# Reading a Helical Interface, One Change at a Time

Start with an arginine. It sits on a loop of the target, carries a positive charge, and has greasy or small neighbors on both sides, so a binder must satisfy charge and packing within a few steps of each other.

The target is a STAS domain-containing protein from a Planctomycetaceae bacterium: MAGLTSFQSSFLELSEEQGVTVALLTKPQLTEDENLEKFDEDLNTLVETLQVRRLVINLERLNYFTSSALGRLIALHRRIQRAGGRLVLCSAGDDIRQIFQTARLWDYFHMANSVSEAVSMLTQPQE

The binder is a 67-residue helical minibinder, and it begins as: NKEKEEEYREVIEFLYKRFLKIIKEKGAEELVKELEKLYKYYEKQEITSKIFDEALDELFEILYEAQ

That arginine is target Arg104, between Ala103 and Leu105. Around it lie target Ile74 and Ala75 on a helix, more arginines (Arg72, Arg79, Arg82), and a polar patch at Ser67 and Ser68. The binder covers this surface with its first and third helices. Every structure and every verdict here is a prediction model's view of the interface, not a lab result. Each design changes the running best, which is replaced only when a design surpasses it.

## 1. D53E

Q: Binder Asp53, on the third helix, only grazes target Ser67 and Ser68. What does D53E do, keeping the acid but lengthening the side chain?

A: The change is favored by the calculation, and Glu53 joins the running best. It now forms a salt bridge with target Arg72. The likely reason is reach: the charge is the same, but the longer side chain can meet the arginine.

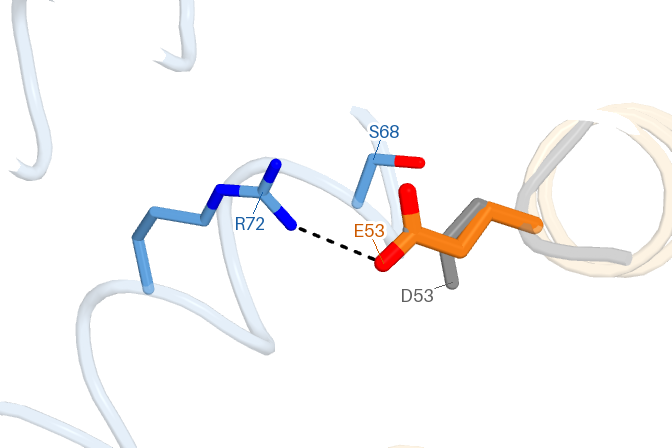
D53E beside target Ser68 and Arg72, with the old side chain in gray, the new one in orange and the target's residues in blue. Here and below, any dashes link polar atoms that lie close in one sampled model; the text follows the consensus of the predictions, so the two can differ.

## 2. V11L + E25S

Q: On the first helix, binder Val11 packs against target Gly71, Ile74 and Ala75, while binder Glu25 holds a salt bridge with target Arg104. What follows from V11L + E25S?

A: Together they are predicted to weaken binding severely, so the running best stands. Leu11 keeps Ile74 and Ala75 but loses Gly71, and Ser25 keeps only a hydrogen bond to Arg104. Binder Leu15 also loses its contact with Ile74. Losing a negative charge beside an arginine probably hurts, but the pair doesn't show how much each change costs.

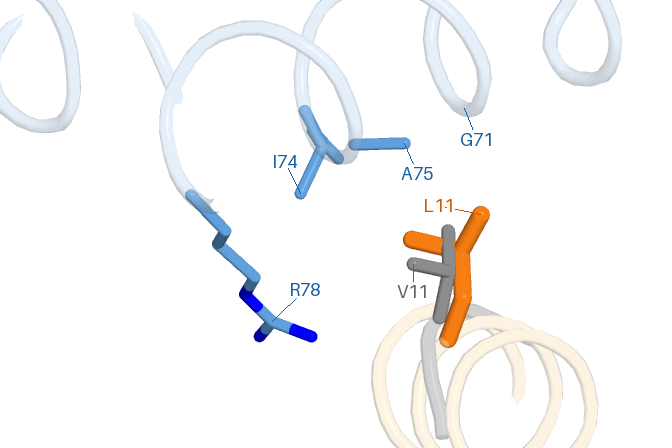
V11L beside target Gly71, Ile74, Ala75 and Arg78.

## 3. I22L + E53Q

Q: Binder Ile22, late in the first helix, packs on target Ala103 and Arg104. Binder Glu53 has its salt bridge with target Arg72. How does I22L + E53Q fare?

A: Predicted affinity is lower, and the running best keeps Ile22 and Glu53. Leu22 still touches Arg104 but not Ala103, binder Phe19 also loses Ala103, and Gln53 merely brushes Ser67 and Ser68. Glutamine is neutral, so it cannot replace the salt bridge; that is a plausible part of the loss, though not an isolated one.

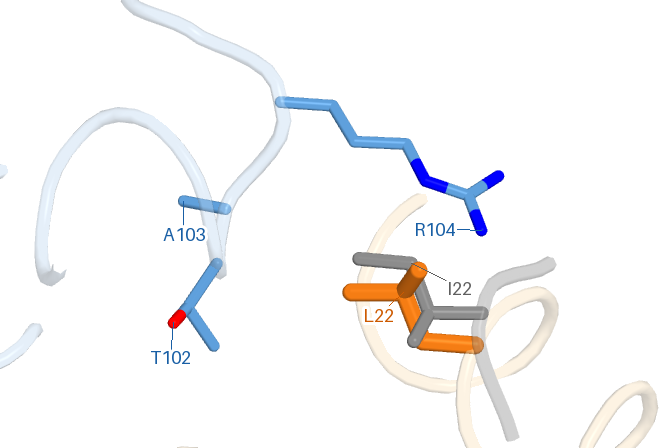
I22L beside target Thr102, Ala103 and Arg104.

## 4. I22Y + Y64F

Q: Ile22 is tested again, now with binder Tyr64 near the end of the third helix, which packs on target Tyr64, Gln98 and Ile99. What does I22Y + Y64F do?

A: The calculation strongly disfavors the pair, and neither change is kept. Phe64 touches the same three target residues as before, whereas Tyr22 leaves Ala103 and Arg104 for Thr102. Binder Phe14 and Leu15 gain contacts with target Arg78 and Leu70, without rescuing the design. The bulkier, more polar tyrosine may suit the spot at 22 poorly, but the blame cannot be divided with certainty.

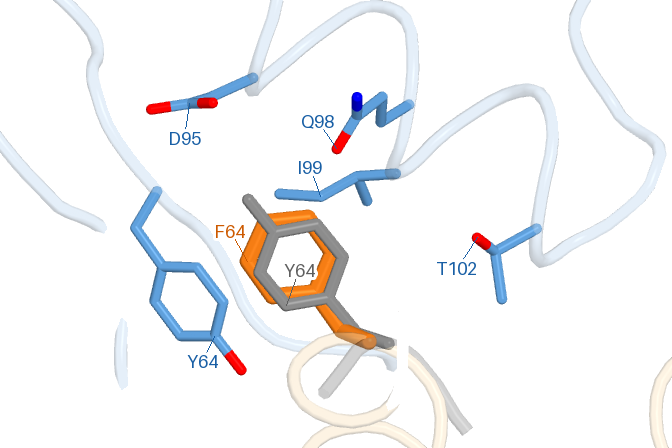
Y64F beside target Tyr64, Asp95, Gln98, Ile99 and Thr102.

## 5. V11F + F14W

Q: Two neighbors on the first helix grow larger. Binder Val11 packs on target Gly71, Ile74 and Ala75; binder Phe14 packs on Ile74, Leu105 and Tyr108. Is there room for V11F + F14W?

A: The pair is computed to be highly unfavorable, and the running best is unchanged. The model cannot place either new side chain with confidence, so there are no contacts to compare. Too much added bulk is a reasonable guess, and no more than that.

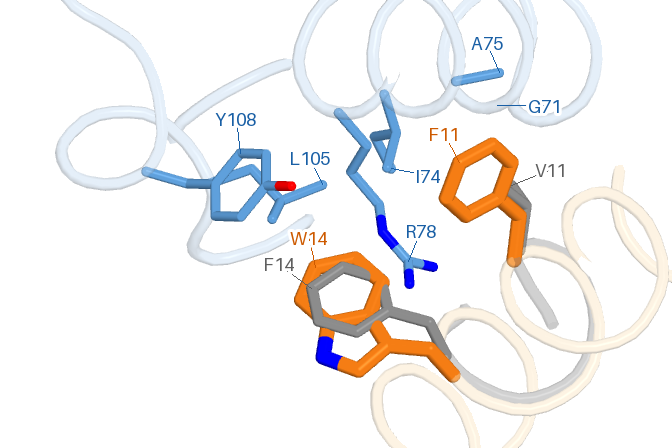
V11F and F14W beside target Gly71, Ile74, Ala75, Arg78, Leu105 and Tyr108.

## 6. E61S

Q: Binder Glu61, on the third helix, has only a glancing contact with target Tyr64. Does E61S, which removes its charge and shortens it, matter?

A: Predicted affinity is essentially unchanged, and the running best keeps Glu61. Ser61 makes the same glancing contact. A side chain that does little at the interface probably has little to lose.

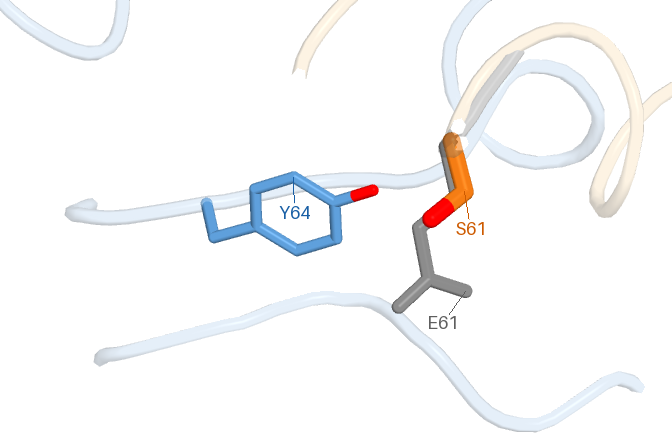
E61S beside target Tyr64.

## 7. I22E + F60Q

Q: Two greasy residues become polar. Binder Ile22 packs on target Ala103 and Arg104, and binder Phe60, on the third helix, packs on Ser67, Ile99, Thr102 and Ala103. What does I22E + F60Q bring?

A: It is predicted to impair binding badly, and both changes are dropped. The new contacts look busy: Glu22 forms a salt bridge with Arg104, and Gln60 hydrogen-bonds to target Tyr64 and to the backbone of Phe65 and Ser67, while touching Thr66. Yet Gln60 no longer reaches Ile99, Thr102 or Ala103. The new polar contacts probably don't repay the lost nonpolar packing, though the two changes remain entangled.

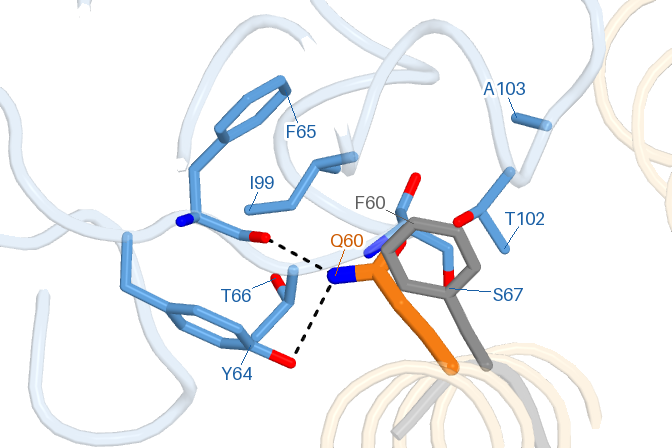
F60Q beside target Tyr64, Phe65, Thr66, Ser67, Ile99, Thr102 and Ala103.

## 8. F14W

Q: Here F14W is tried alone. Binder Phe14 packs on target Ile74, Leu105 and Tyr108; can a larger aromatic ring do the same job?

A: The change is disfavored by the calculation, so Phe14 stays. Trp14 touches the same three residues, but elsewhere Glu53 loses its salt bridge with Arg72 and binder Leu56 loses its backbone hydrogen bond to Ser67. The extra bulk may disturb the fit of the third helix. In the earlier pair, then, tryptophan is a likely contributor to the loss.

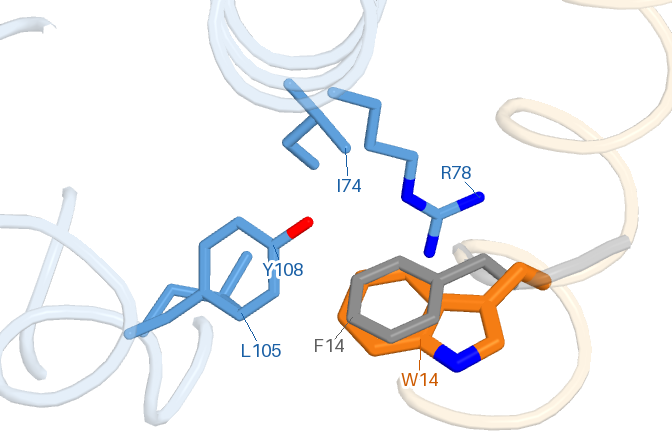
F14W beside target Ile74, Arg78, Leu105 and Tyr108.

## 9. D57K

Q: Binder Asp57, on the third helix, touches target Thr66 and hydrogen-bonds to Ser67 and Ser68 through its side chain, and to Ser67 through its backbone as well. What if D57K reverses its charge?

A: Predicted binding gets worse, and Asp57 remains in the running best. Lys57 packs on target Glu32 and Thr66, but every hydrogen bond to the serines is gone, including the one from the backbone of neighboring Leu56. Losing that polar network is the likeliest cause.

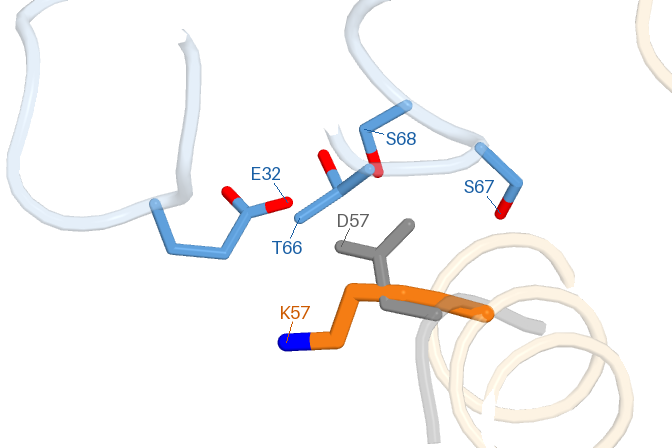
D57K beside target Glu32, Thr66, Ser67 and Ser68.

## 10. L15S

Q: Binder Leu15 lies on the first helix against target Ile74. How much depends on it when L15S makes it small and polar?

A: A great deal, by this calculation: the change is computed to be very unfavorable, and Leu15 stays. Ser15 has no reliably predicted placement, so its contacts cannot be read. Still, serine offers Ile74 far less nonpolar surface, which probably matters here.

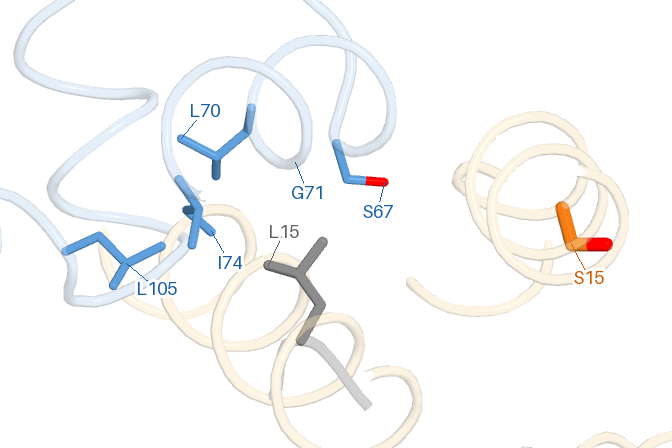
L15S, laid onto the earlier design's pose, beside target Ser67, Leu70, Gly71, Ile74 and Leu105.

## 11. E61D

Q: Back to binder Glu61 and its slight contact with target Tyr64. What does E61D do, keeping the charge on a shorter side chain?

A: Nothing much: predicted affinity holds level, and the running best keeps Glu61. Asp61 does gain a hydrogen bond to Tyr64, and the contacts don't explain why this brings no benefit.

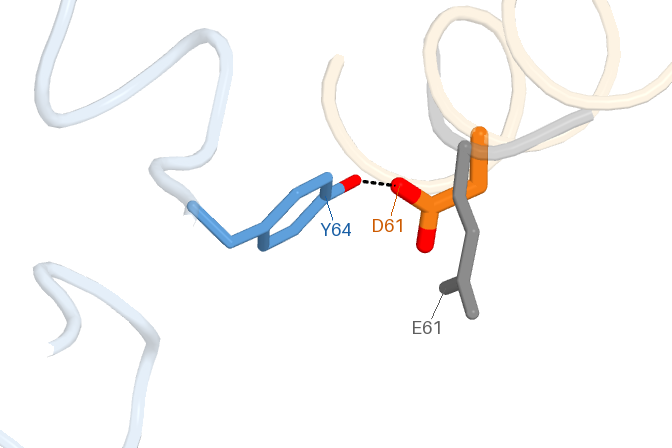
E61D beside target Tyr64.

## 12. F19M + E53D

Q: Binder Phe19, on the first helix, packs on target Ser67 and Ala103, while Glu53 bridges to Arg72. What happens with F19M + E53D, the second of which restores the starting residue?

A: The pair is predicted to weaken binding, and the running best keeps Phe19 and Glu53. Met19 holds no steady contact with the target, and Asp53 returns to grazing the serines. Phe14 gains Arg78, which is not enough to compensate. Losing the salt bridge fits the benefit first seen with D53E; what F19M adds is unresolved.

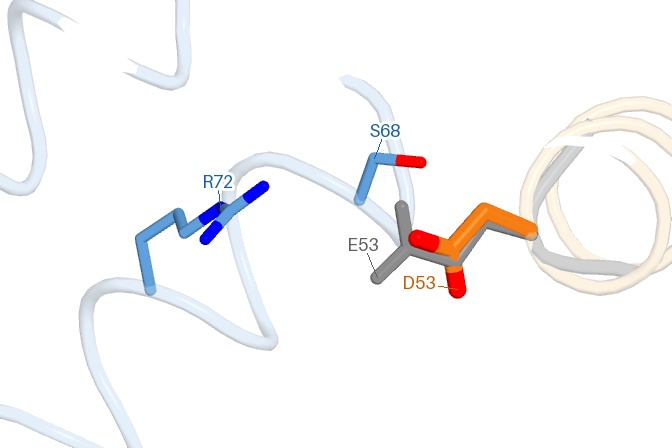
E53D beside target Ser68 and Arg72.

## 13. R18K + D57E

Q: Both changes keep their charge. Binder Arg18, on the first helix, hydrogen-bonds to the backbone of target Arg104 and packs on Leu105; binder Asp57 holds the serine patch. Does R18K + D57E preserve the interface?

A: No, the pair is strongly disfavored by the calculation and is not kept. Lys18 repeats the contacts of Arg18. Glu57 still bonds to Ser67 but loses Ser68, although Glu53 picks up a hydrogen bond there. Leu56 loses its backbone bond to Ser67, and binder Lys4 its salt bridge with target Asp40. The longer acid may fit the serines less well than aspartate.

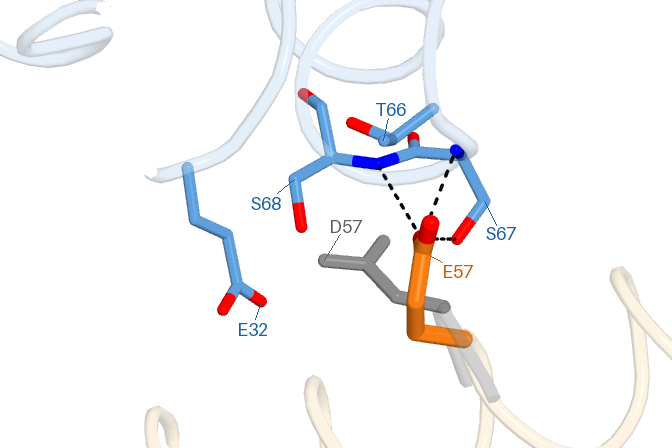
D57E beside target Glu32, Thr66, Ser67 and Ser68.

## 14. E7L + V11I

Q: Near the start of the first helix, binder Glu7 packs on target Arg79 and forms a salt bridge with it, and Val11 packs on Gly71, Ile74 and Ala75. What does E7L + V11I change?

A: Predicted affinity barely moves, so the running best keeps Glu7 and Val11. Leu7 swaps its charge for packing on Ala75, Arg78 and Arg79, and Ile11 touches exactly what Val11 did. Binder Gln67 also gains a hydrogen bond to Thr102. Nonpolar contact may offset the lost salt bridge, though the pairing could hide opposing effects.

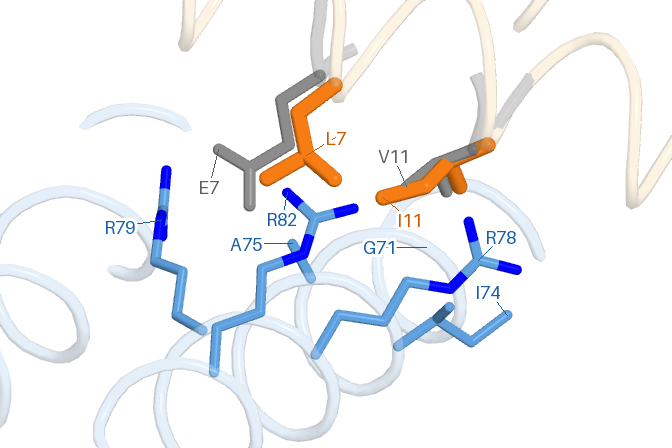
V11I and E7L beside target Gly71, Ile74, Ala75, Arg78, Arg79 and Arg82.

## 15. Y8R + Y64L

Q: Two binder tyrosines are replaced. Tyr8, on the first helix, packs on target Arg72; Tyr64, on the third, packs on target Tyr64, Gln98 and Ile99. What does Y8R + Y64L do?

A: The pair is predicted to improve binding, and Arg8 and Leu64 enter the running best. Leu64 now packs on Ile99 and Thr102, and Glu7 gains Ala75. Arg8, however, sits near Arg72, a like charge that should not help by itself. Leucine's compact nonpolar side chain is the easier gain to rationalize, but neither change is tested alone.

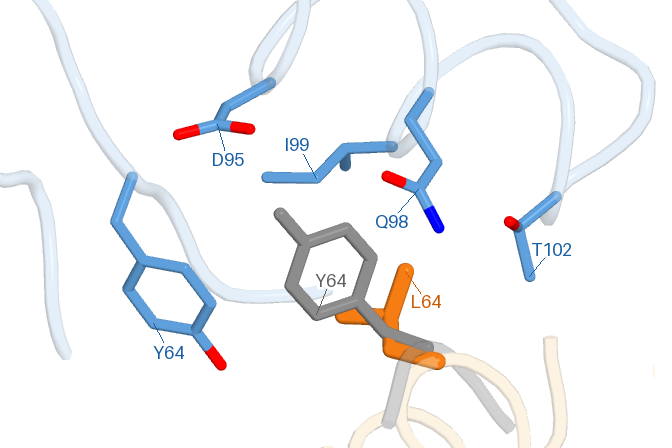
Y64L beside target Tyr64, Asp95, Gln98, Ile99 and Thr102.

## 16. R18K

Q: R18K returns, this time alone. Arg18 hydrogen-bonds to the backbone of target Arg104 and packs on Leu105; is lysine an equal substitute?

A: Roughly equal: predicted affinity is about the same, and the running best keeps Arg18. Lys18 loses the hydrogen bond but still packs on Leu105. Elsewhere, Arg8 gains a salt bridge with target Glu37, and Glu61 a hydrogen bond to Tyr64, which may balance the loss. This makes D57E the stronger suspect in the earlier pair, although the surrounding design has since changed.

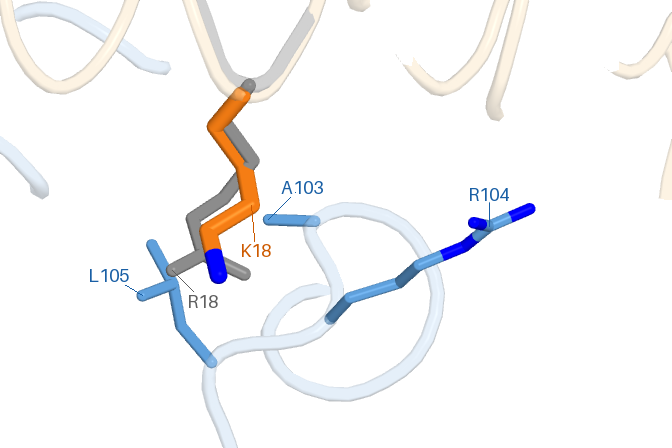
R18K beside target Ala103, Arg104 and Leu105.

## The best design and what the target wants

The overall best carries D53E, Y8R and Y64L, and its predicted affinity is much higher than that of the starting design: NKEKEEERREVIEFLYKRFLKIIKEKGAEELVKELEKLYKYYEKQEITSKIFEEALDELFEILLEAQ

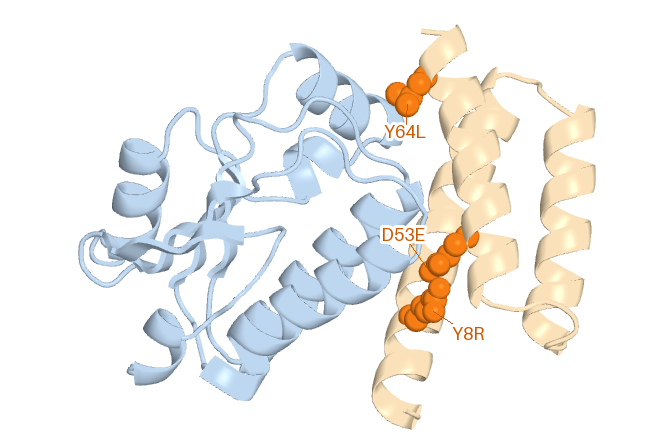
The whole final complex, with the target in pale blue, the binder in pale orange, and the side chains that differ from the start as orange spheres.

The predictions favor a nonpolar ridge on the first helix. Leu15 against Ile74 has the clearest support, since serine there alone is very costly. Phe14 is preferred to tryptophan. Val11 shares its contacts with isoleucine at no evident cost, while leucine and phenylalanine appear only in failing pairs. Ile22 outlasts leucine, tyrosine and glutamate, always in company with another change, so its own weight is uncertain; so is that of Phe19 and Phe60.

Acids suit the arginines. Glu53, long enough to reach Arg72, is favored over aspartate, and Glu25 facing Arg104 looks worth keeping. Glu7 is less strict, because leucine is tolerated alongside V11I. At the serine patch, Asp57 is favored: lysine is worse alone, and glutamate fares badly in a pair.

Some positions are forgiving. Position 61 accepts serine or aspartate, and position 18 accepts lysine. At 64, leucine is promising, but it arrives with Arg8, whose closeness to Arg72 remains unexplained. What the predictions advise against is extra bulk at 14, polarity at 15, and giving up the acid at 57.